# A nanobody against a DUF721 domain-containing protein

The target is a DUF721 domain-containing protein from a Saprospiraceae bacterium.

Target sequence: MIRKHNDQPLKEILQEWIKSRKMENRLNLSRIREVWSEEMGTSINQYTREMKIIRRKLFIAIDSAPLREELHLNRDKIRVRMNAALGEEYLEEVVVRG

Starting nanobody, numbered sequentially along the chain: QVQLQESGGGLVQAGGSLRLSCAASGNIRSTDAMGWYRQAPGKEREFVASIDSDGSTLYADSVKGRFTISRDNAKNTVYLQMNSLKPEDTAVYYCAVGRFIIALRYGNASYWGQGTQVTVSS

Predicted complex (target, then binder):
């Protein structure tokens, strides 16, 4: 009877999956930043301090309380537009914060 | 390429009404937002109103309750009904198209019209 002596294939598969997810995150964020820069204009971009993706959620730090509130109210339109730019339903949520 | 053609401007007495129209032609997207800006002599161009493809609207505080924006998606045309006009409303009114209703509010438009003059006399 031949027994498996270790779980190297499973570990290697998990490591490649993690690497793939990190690359995907990086590429998708780069595309989203490009679309944001082109389509939101100077006024909104000057108040946009940071954008990041964590677990398919796009976090947008906005340094203007009135703008932050308006973007929050429209966050689903942002999600839909960014997913269209990515060519897939990648983002599950958009979070607008300070 | 999108071209915007405004119409409906003119001279009107204070308290009167005008209706502006702007027809968009070319590669306009069904999801684009449309809006109106105005520029009075010696002043910066300012936001008036915008409307999203789903009918959501934004208005400048100075025009709320007096102006109504609407659109006909089949004709790619946006309208501005201007009531209770004041001399302060005198300006060149510009049609604008952009990707997001909020971006239009903050001056980011992909395309601008040539403008139509509205003059409100006392």
């Amino acid at each position: 009877m031949i027994r498996k002596h270790n779980d190297q294939p499973l570990k290697e598969i998990l490591q490649e999956w993690i690497k793939s997810r990190k690359m995907e995150n990086r590429l998708n964020l780069s595309r989203i930043r490009e679309v944001w820069s082109e389509e939101m204009g100077t006024s909104i971009n000057q108040y946009t301090r940071e954008m990041k993706i964590i677990r398919r959620k796009l976090f947008i730090a906005i340094d203007s309380a009135p703008l932050r509130e308006e973007l929050h109210l429209n966050r689903d339109k942002i999600r839909v537009r960014m997913n269209a730019a990515l060519g897939e339903e990648y983002l599950e949520e958009v979070v607008v914060r300070g | 390429q999108v071209q915007l053609q405004e119409s409906g401007g003119g001279l009107v007495q204070a308290g009167g009404s005008l209706r502006l129209s702007c027809a968009a032609s070319g590669n306009i997207r069904s999801t684009d937002a449309m809006g109106w800006y105005r520029q009075a002599p010696g002043k910066e161009r300012e936001f008036v109103a915008s409307i999203d493809s789903d009918g959501s609207t934004l208005y400048a505080d100075s025009v709320k309750g007096r102006f109504t924006i609407s659109r006909d998606n089949a004709k790619n045309t946006v309208y501005l009904q201007m009531n209770s006009l004041k001399p302060e409303d005198t300006a060149v009114y510009y049609c604008a198209v952009g990707r997001f209703i909020i971006a239009l509010r903050y001056g980011n438009a992909s395309y601008w019209g040539q403008g139509t003059q509205v003059t409100v006399s006392s």

Every structure and outcome here is a computed prediction, and none has been checked by experiment.

## CDR2 and the far end of CDR3

The first step changes serine 56 to tyrosine in the nanobody's CDR2, and the calculation is indifferent. Ser56 only grazes the target's Lys77, and Tyr56 only grazes its Leu73 and Asn74. An aromatic ring usually helps when it can be buried against a surface, and this one seems to remain at the fringe. The starting design stays as the baseline, the best design so far, on which each substitution is made.

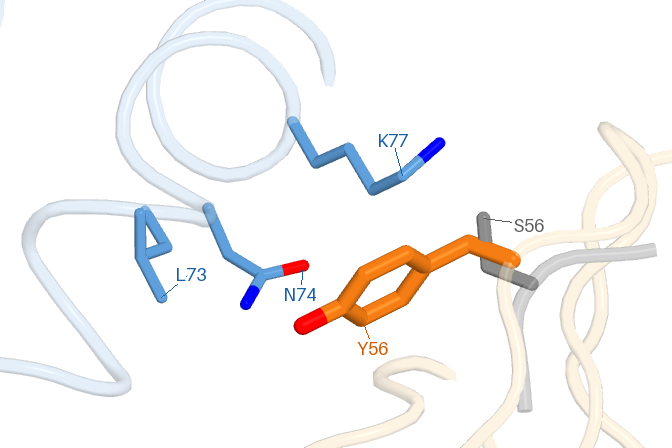
Serine 56 to tyrosine, with the old side chain in gray, the new one in orange, and the target's Leu73, Asn74 and Lys77 in blue. These views use one predicted model apiece and draw its polar contacts as dashes; the description keeps to bonds found in a majority of the models.

Changing asparagine 108 to threonine, in CDR3, is favored by the calculation. Asn108 rests against the target's Met40 and Gly41, where a helix gives way to a loop, and hydrogen bonds to the backbone of its Glu39. Thr108 keeps the packing but not that bond, so the contacts alone do not explain the gain. Its compact, partly polar side chain may simply sit more comfortably here. Thr108 joins the baseline.

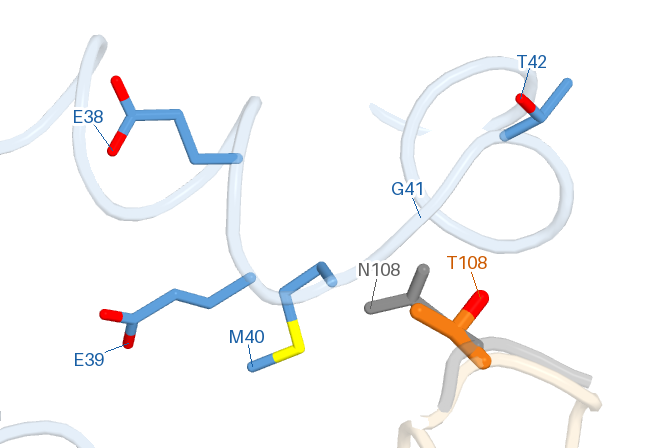
Asparagine 108 to threonine, beside the target's Glu39, Met40 and Gly41.

## CDR3 residues 100 to 103

The calculation disfavors the next step, isoleucine 102 to asparagine. In the baseline, Ile102 lies against Glu70, Leu71 and Asn74 of the target. Asn102 still touches Leu71 and forms a hydrogen bond to Asn74, but gives up the rest of the packing. A polar group must shed water to make such a bond, so the net return probably falls short of what a well-fitted hydrocarbon provides. Ile102 stays.

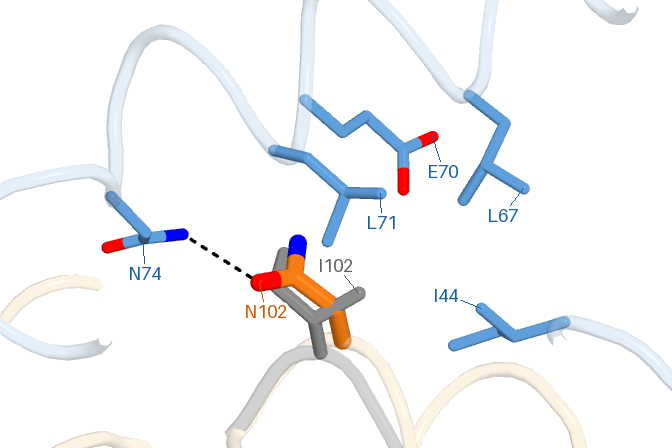
Isoleucine 102 to asparagine, among the target's Glu70, Leu71 and Asn74.

Next door, isoleucine 101 to lysine is favored. Ile101 hardly reaches the target's Asn74, and Lys101 makes only glancing contact with that residue and the target's Glu70. The larger changes are elsewhere. The backbones of the nanobody's Thr31 and Arg99 now hydrogen bond to the target's Lys77, and its Phe100 shifts from the target's Glu39 toward Lys77. The nanobody's Arg29 is no longer close to the like-charged target Arg81, although its Asp54 loses a salt bridge to Lys77.

Lysine may suit a mostly exposed position better than isoleucine does, and the gain could also come from this resettling of the loops. Lys101 is carried forward.

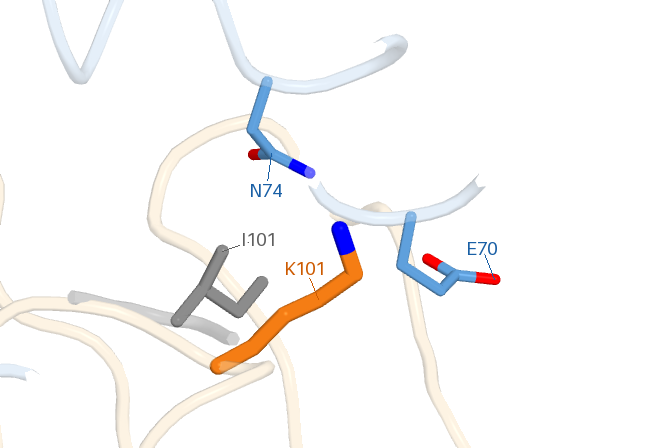
Isoleucine 101 to lysine, near the target's Glu70 and Asn74.

Alanine 103 to valine is strongly disfavored by the calculation. Both side chains touch the target's Met40, but the surroundings change. The nanobody's Thr31 and Arg99 lose their backbone bonds to the target's Lys77, and its Thr108 loses a bond that, in the current baseline, reaches the backbone of Met40. A new backbone bond from the nanobody's Tyr106 to the target's Ser43 does not compensate. The likely reading is that valine's extra methyl groups crowd a tight spot and displace the loop. The baseline keeps Ala103.

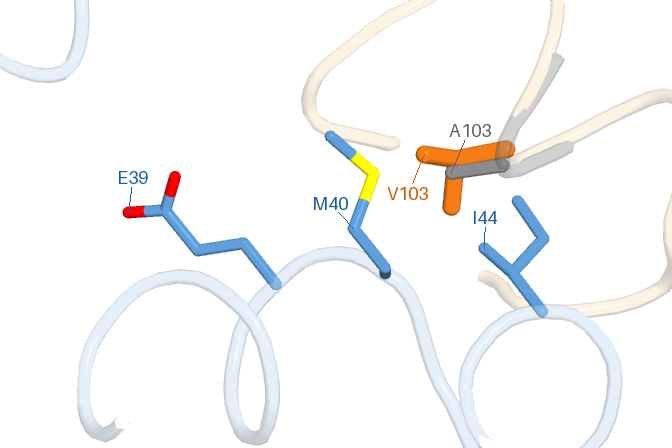
Alanine 103 to valine, with the target's Glu39, Met40 and Ile44.

With phenylalanine 100 to asparagine, the calculation favors the new design. Phe100 spreads across the target's Met40, Lys77, Ile78 and Arg81, whereas Asn100 touches only Met40. The nanobody's Asp54 regains its salt bridge to Lys77, and its Ile102 gains packing against the target's Leu71. On the other side of the ledger, the nanobody's Thr31 and Arg99 lose their backbone bonds to Lys77, Arg99 leaves Arg81, and Lys101 comes near the like-charged Lys77.

Perhaps removing the bulky ring lets neighboring residues seat better. A side chain that touches much of the target is not necessarily helping, so it pays to read the whole interface after each substitution. Asn100 enters the baseline.

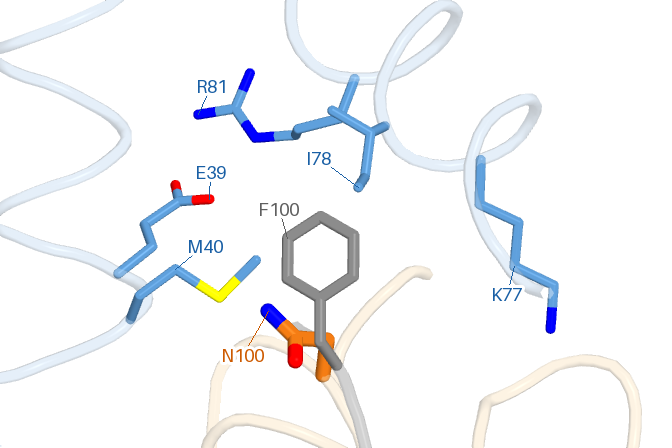
Phenylalanine 100 to asparagine, facing the target's Met40, Lys77, Ile78 and Arg81.

## Around the target's Lys77 and Leu67

Back in CDR2, aspartate 52 to glutamine is disfavored. Asp52 forms a salt bridge with the target's Lys77, while Gln52 holds no lasting contact with the target. Glutamine can accept hydrogen bonds, but it has no negative charge to attract the lysine, which probably accounts for the loss. Asp52 is retained.

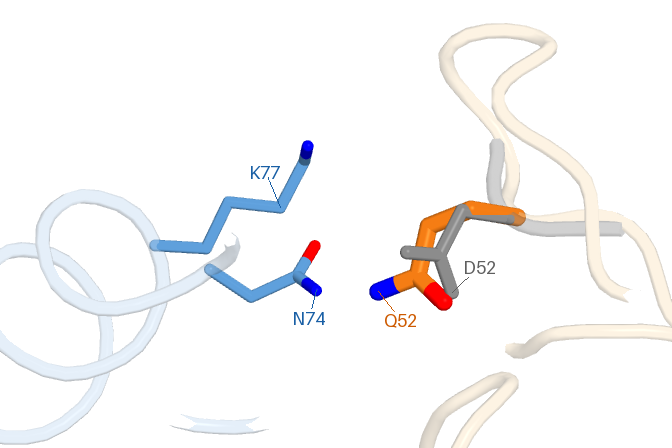
Aspartate 52 to glutamine, near the target's Asn74 and Lys77.

The calculation also disfavors tyrosine 106 to histidine, in CDR3. Tyr106 covers the target's Ser43, Ile44 and Leu67, with a backbone hydrogen bond to Ser43. His106 keeps Ile44 and Leu67 and hydrogen bonds to the target's Glu70, but lets go of Ser43. The nanobody's Arg105 gains a salt bridge to Glu70, while its Thr108 loses the bond to the target's Met40 backbone. A smaller, more polar ring appears to cover this largely hydrophobic patch less well, and the new polar contacts do not make up for it. Tyr106 remains.

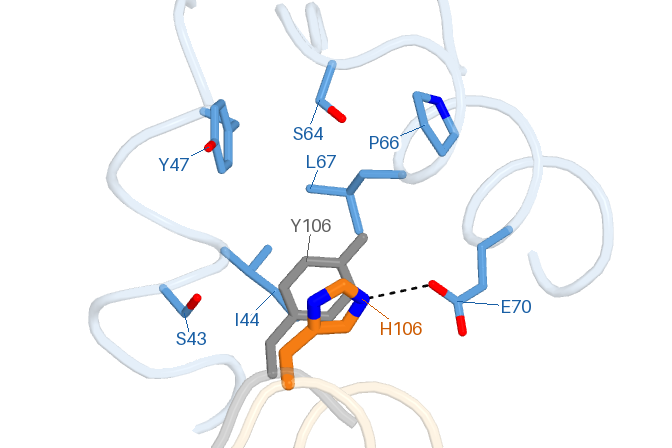
Tyrosine 106 to histidine, against the target's Ser43, Ile44, Leu67 and Glu70.

Aspartate 52 to glutamate leaves the assessment essentially unchanged. Glu52 preserves the salt bridge with the target's Lys77, and the nanobody's Ser56 picks up a hydrogen bond to the same lysine. Glutamate and glutamine are nearly the same size, so their different outcomes point to charge as what matters here, with some freedom in length. With no clear gain, the baseline keeps Asp52.

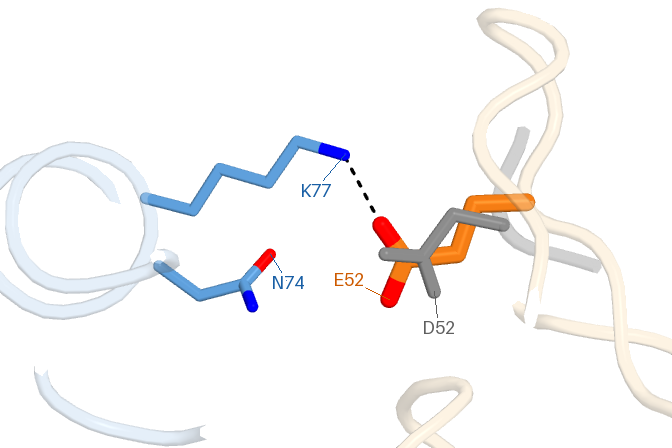
Aspartate 52 to glutamate, near the target's Asn74 and Lys77.

Isoleucine 102 to leucine is heavily disfavored. Leu102 still meets the target's Glu70 and Leu71 but no longer its Asn74. Farther along the interface, the nanobody's Asn100 and Thr108 both lose their packing on the target's Met40, and Thr108 loses its backbone bond there too. The nanobody's Arg99 instead forms a salt bridge with the target's Glu38, and Asn100 bonds to the backbone of its Glu39.

Leucine and isoleucine have the same atoms but branch at different points. The result suggests that this shape helps position the whole CDR3 loop, and that being hydrophobic is not enough. Ile102 is kept.

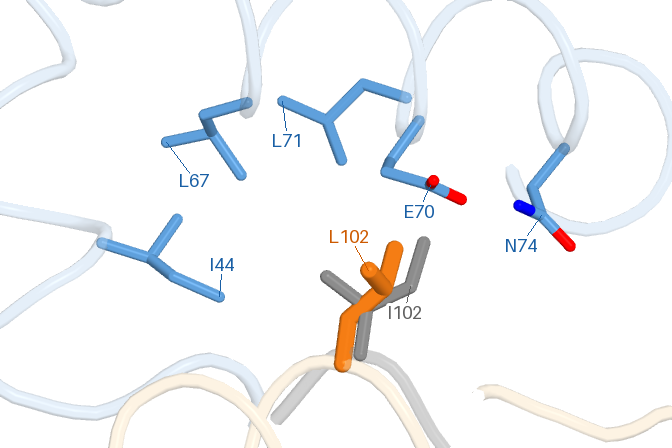
Isoleucine 102 to leucine, among the target's Glu70, Leu71 and Asn74.

## CDR1, the Gly41 loop and Lys77

In CDR1, threonine 31 to serine is neither favored nor disfavored. Thr31 has no persistent contact with the target in the current baseline, and Ser31 has none either. Removing a methyl group away from the contact surface would be expected to matter little. The baseline is unchanged.

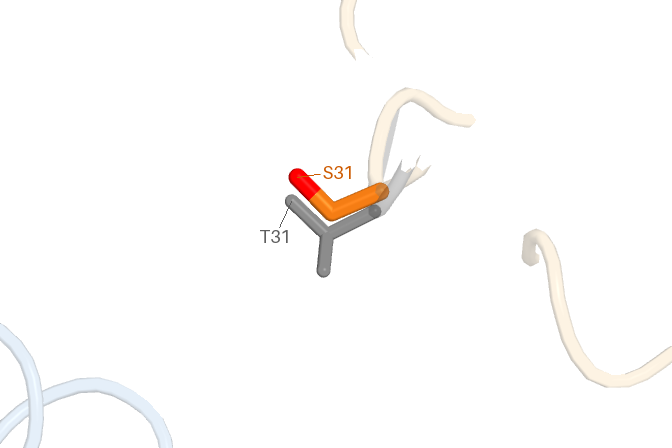
Threonine 31 to serine, with no target residue near enough to be drawn.

Threonine 108 to tyrosine comes out about level with the baseline. Thr108 lies on the target's Met40 and Gly41 and bonds to the Met40 backbone. Tyr108 extends the packing to the target's Glu39 and bonds to the backbone of its Glu38 instead. Other links appear too: the nanobody's Ser56 to the target's Lys77, Asn100 to the target's Glu39 backbone, and Arg105 to the target's Glu70. Why these bring no gain is not evident from the contacts, but the position seems to have room for a large residue. Thr108 stays.

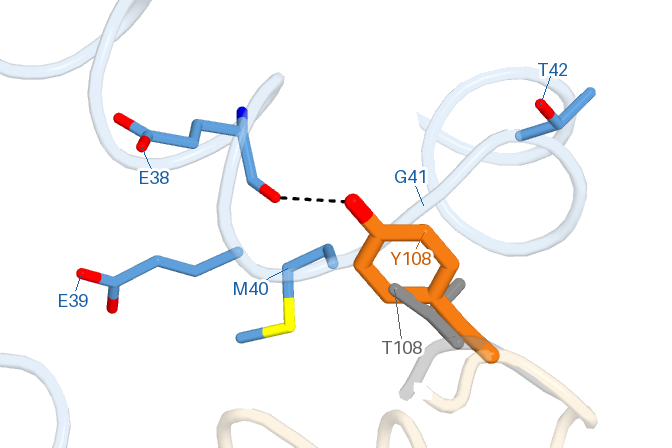
Threonine 108 to tyrosine, alongside the target's Glu38, Glu39, Met40 and Gly41.

The calculation strongly disfavors aspartate 52 to asparagine. The salt bridge to the target's Lys77 disappears, and Asn52 finds no stable contact in its place. The nanobody's Asn100 also comes off the target's Met40, and its Lys101 moves away from Lys77. Because asparagine has almost the shape of aspartate, this is a fairly clean test of charge: both acids work at this position, and both amides do worse. Asp52 remains in the baseline.

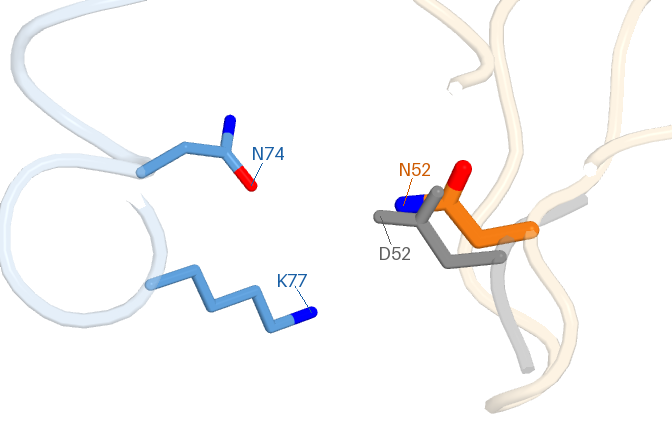
Aspartate 52 to asparagine, near the target's Asn74 and Lys77.

## The surface around Ile44, Leu67 and Glu70

Tyrosine 106 to glycine is disfavored by a wide margin. Where Tyr106 lies across the target's Ser43, Ile44 and Leu67, the glycine variant yields no reliable model of the complex, so its contacts cannot be described. Glycine removes the ring and also makes the backbone more flexible, and either could be responsible. The baseline keeps its tyrosine.

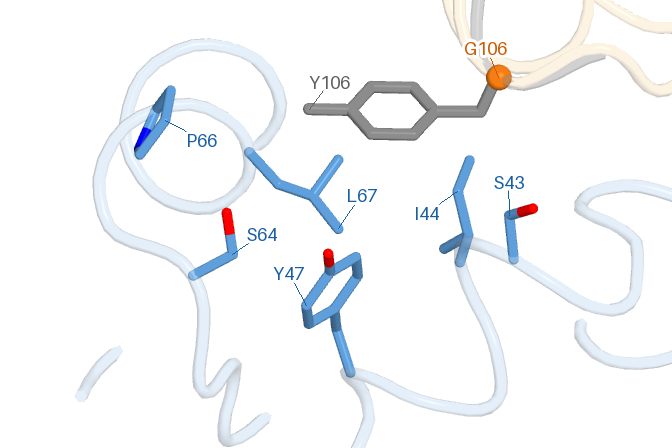
Tyrosine 106 to glycine, with the variant laid onto the baseline's pose near the target's Ser43, Ile44 and Leu67.

Tyrosine 106 to serine is likewise strongly disfavored, and again the nanobody cannot be placed on the target with confidence. Serine has a hydroxyl and lacks glycine's unusual flexibility, yet it is far too short to span the target's Ile44 and Leu67. Since histidine keeps a ring and suffers less, the large aromatic surface is the likeliest requirement. Tyr106 is retained.

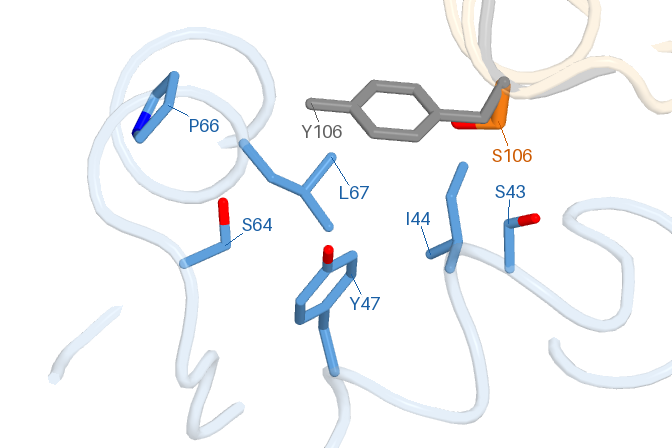
Tyrosine 106 to serine, with the variant superimposed on the baseline's pose near the target's Ser43, Ile44 and Leu67.

For leucine 58 to asparagine, in CDR2, the calculation shows no real preference. Leu58 leans on the target's Glu70, and Asn58 hydrogen bonds to it instead. The nanobody's Lys101 also ceases to sit near the target's Lys77. Glutamate offers both a short hydrocarbon stem and a polar tip, which may be why either partner serves. Leu58 stays.

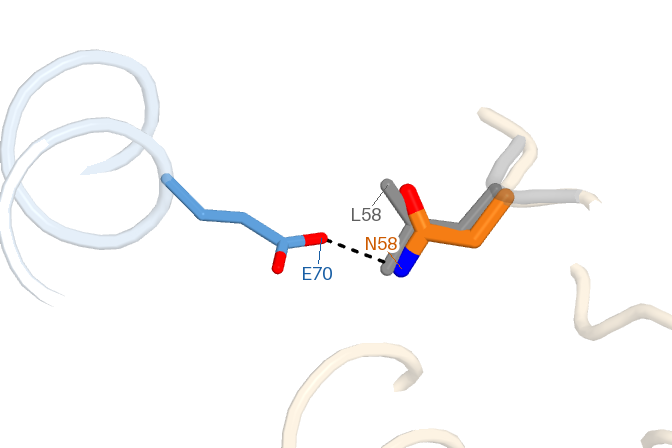
Leucine 58 to asparagine, beside the target's Glu70.

Isoleucine 102 to alanine is sharply disfavored. Ile102 fits against the target's Glu70, Leu71 and Asn74, and with only a methyl group in its place no dependable binding arrangement is predicted. Together with the asparagine and leucine variants, this suggests that the site needs isoleucine's bulk, hydrophobicity and branching all at once. The baseline keeps Ile102.

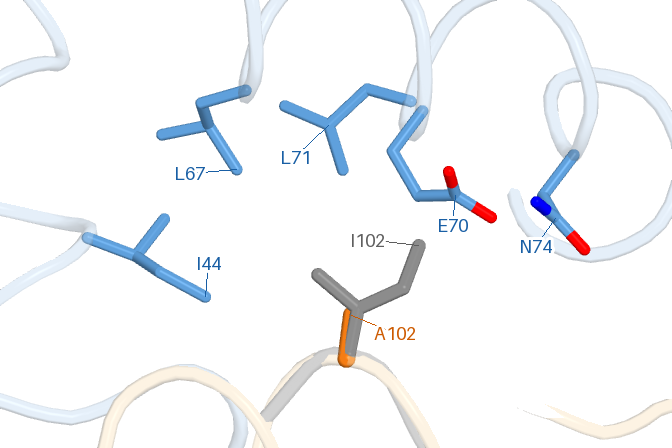
Isoleucine 102 to alanine, with the variant laid onto the baseline's pose near the target's Glu70, Leu71 and Asn74.

## The Met40 backbone

Threonine 108 to valine is disfavored by the calculation. Valine has nearly threonine's shape, with a methyl in place of the hydroxyl. It keeps the packing on the target's Met40 and Gly41 but loses the hydrogen bond to the Met40 backbone. Tyrosine, which holds level, also bonds to the nearby target backbone, so a hydroxyl appears useful here. Bonding cannot be the whole story, since the original asparagine bonds too and threonine is preferred to it. Thr108 stays.

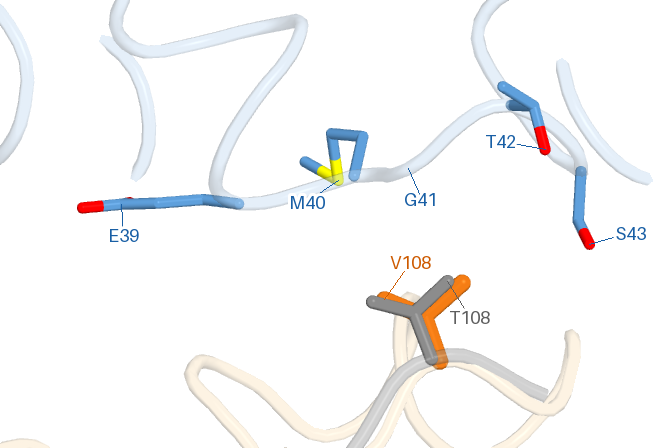
Threonine 108 to valine, beside the target's Glu39, Met40 and Gly41.

## The interface as a whole

The best design overall carries asparagine 108 to threonine, isoleucine 101 to lysine and phenylalanine 100 to asparagine. The calculation strongly favors it over the starting nanobody and models its interface with confidence.

Final sequence: QVQLQESGGGLVQAGGSLRLSCAASGNIRSTDAMGWYRQAPGKEREFVASIDSDGSTLYADSVKGRFTISRDNAKNTVYLQMNSLKPEDTAVYYCAVGRNKIALRYGTASYWGQGTQVTVSS

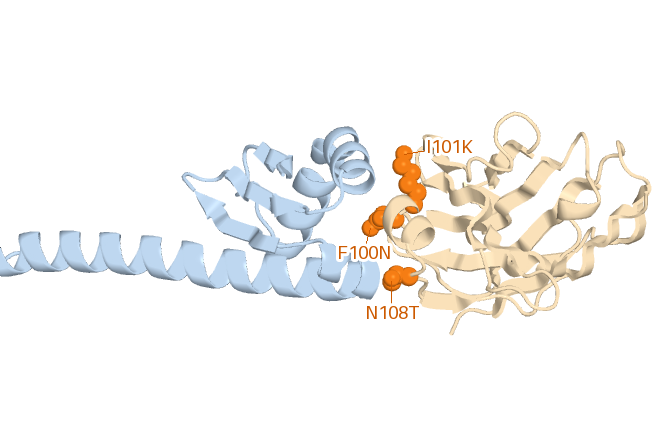
The final complex, with the target in pale blue, the nanobody in pale orange, and the side chains that differ from the start as orange spheres.

The predictions favor a binder anchored by two CDR3 side chains and a charge pair. Position 102 calls for isoleucine against the target's Glu70, Leu71 and Asn74, and position 106 for a large aromatic residue, tyrosine among those tried, over its Ser43, Ile44 and Leu67. Position 52 needs an acid, aspartate or glutamate, facing the target's Lys77, which the nanobody's Asp54 also engages.

Around the target's Met40, the predictions prefer a small alanine at nanobody position 103, asparagine over phenylalanine at 100, and threonine or tyrosine at 108 to reach the target's backbone. Lysine is preferred to isoleucine at the lightly engaged position 101, while positions 31, 56 and 58 tolerate the substitutions tried. By these predictions, the things to avoid are neutralizing position 52, shrinking or reshaping 102 and 106, adding bulk at 103, and removing the hydroxyl at 108.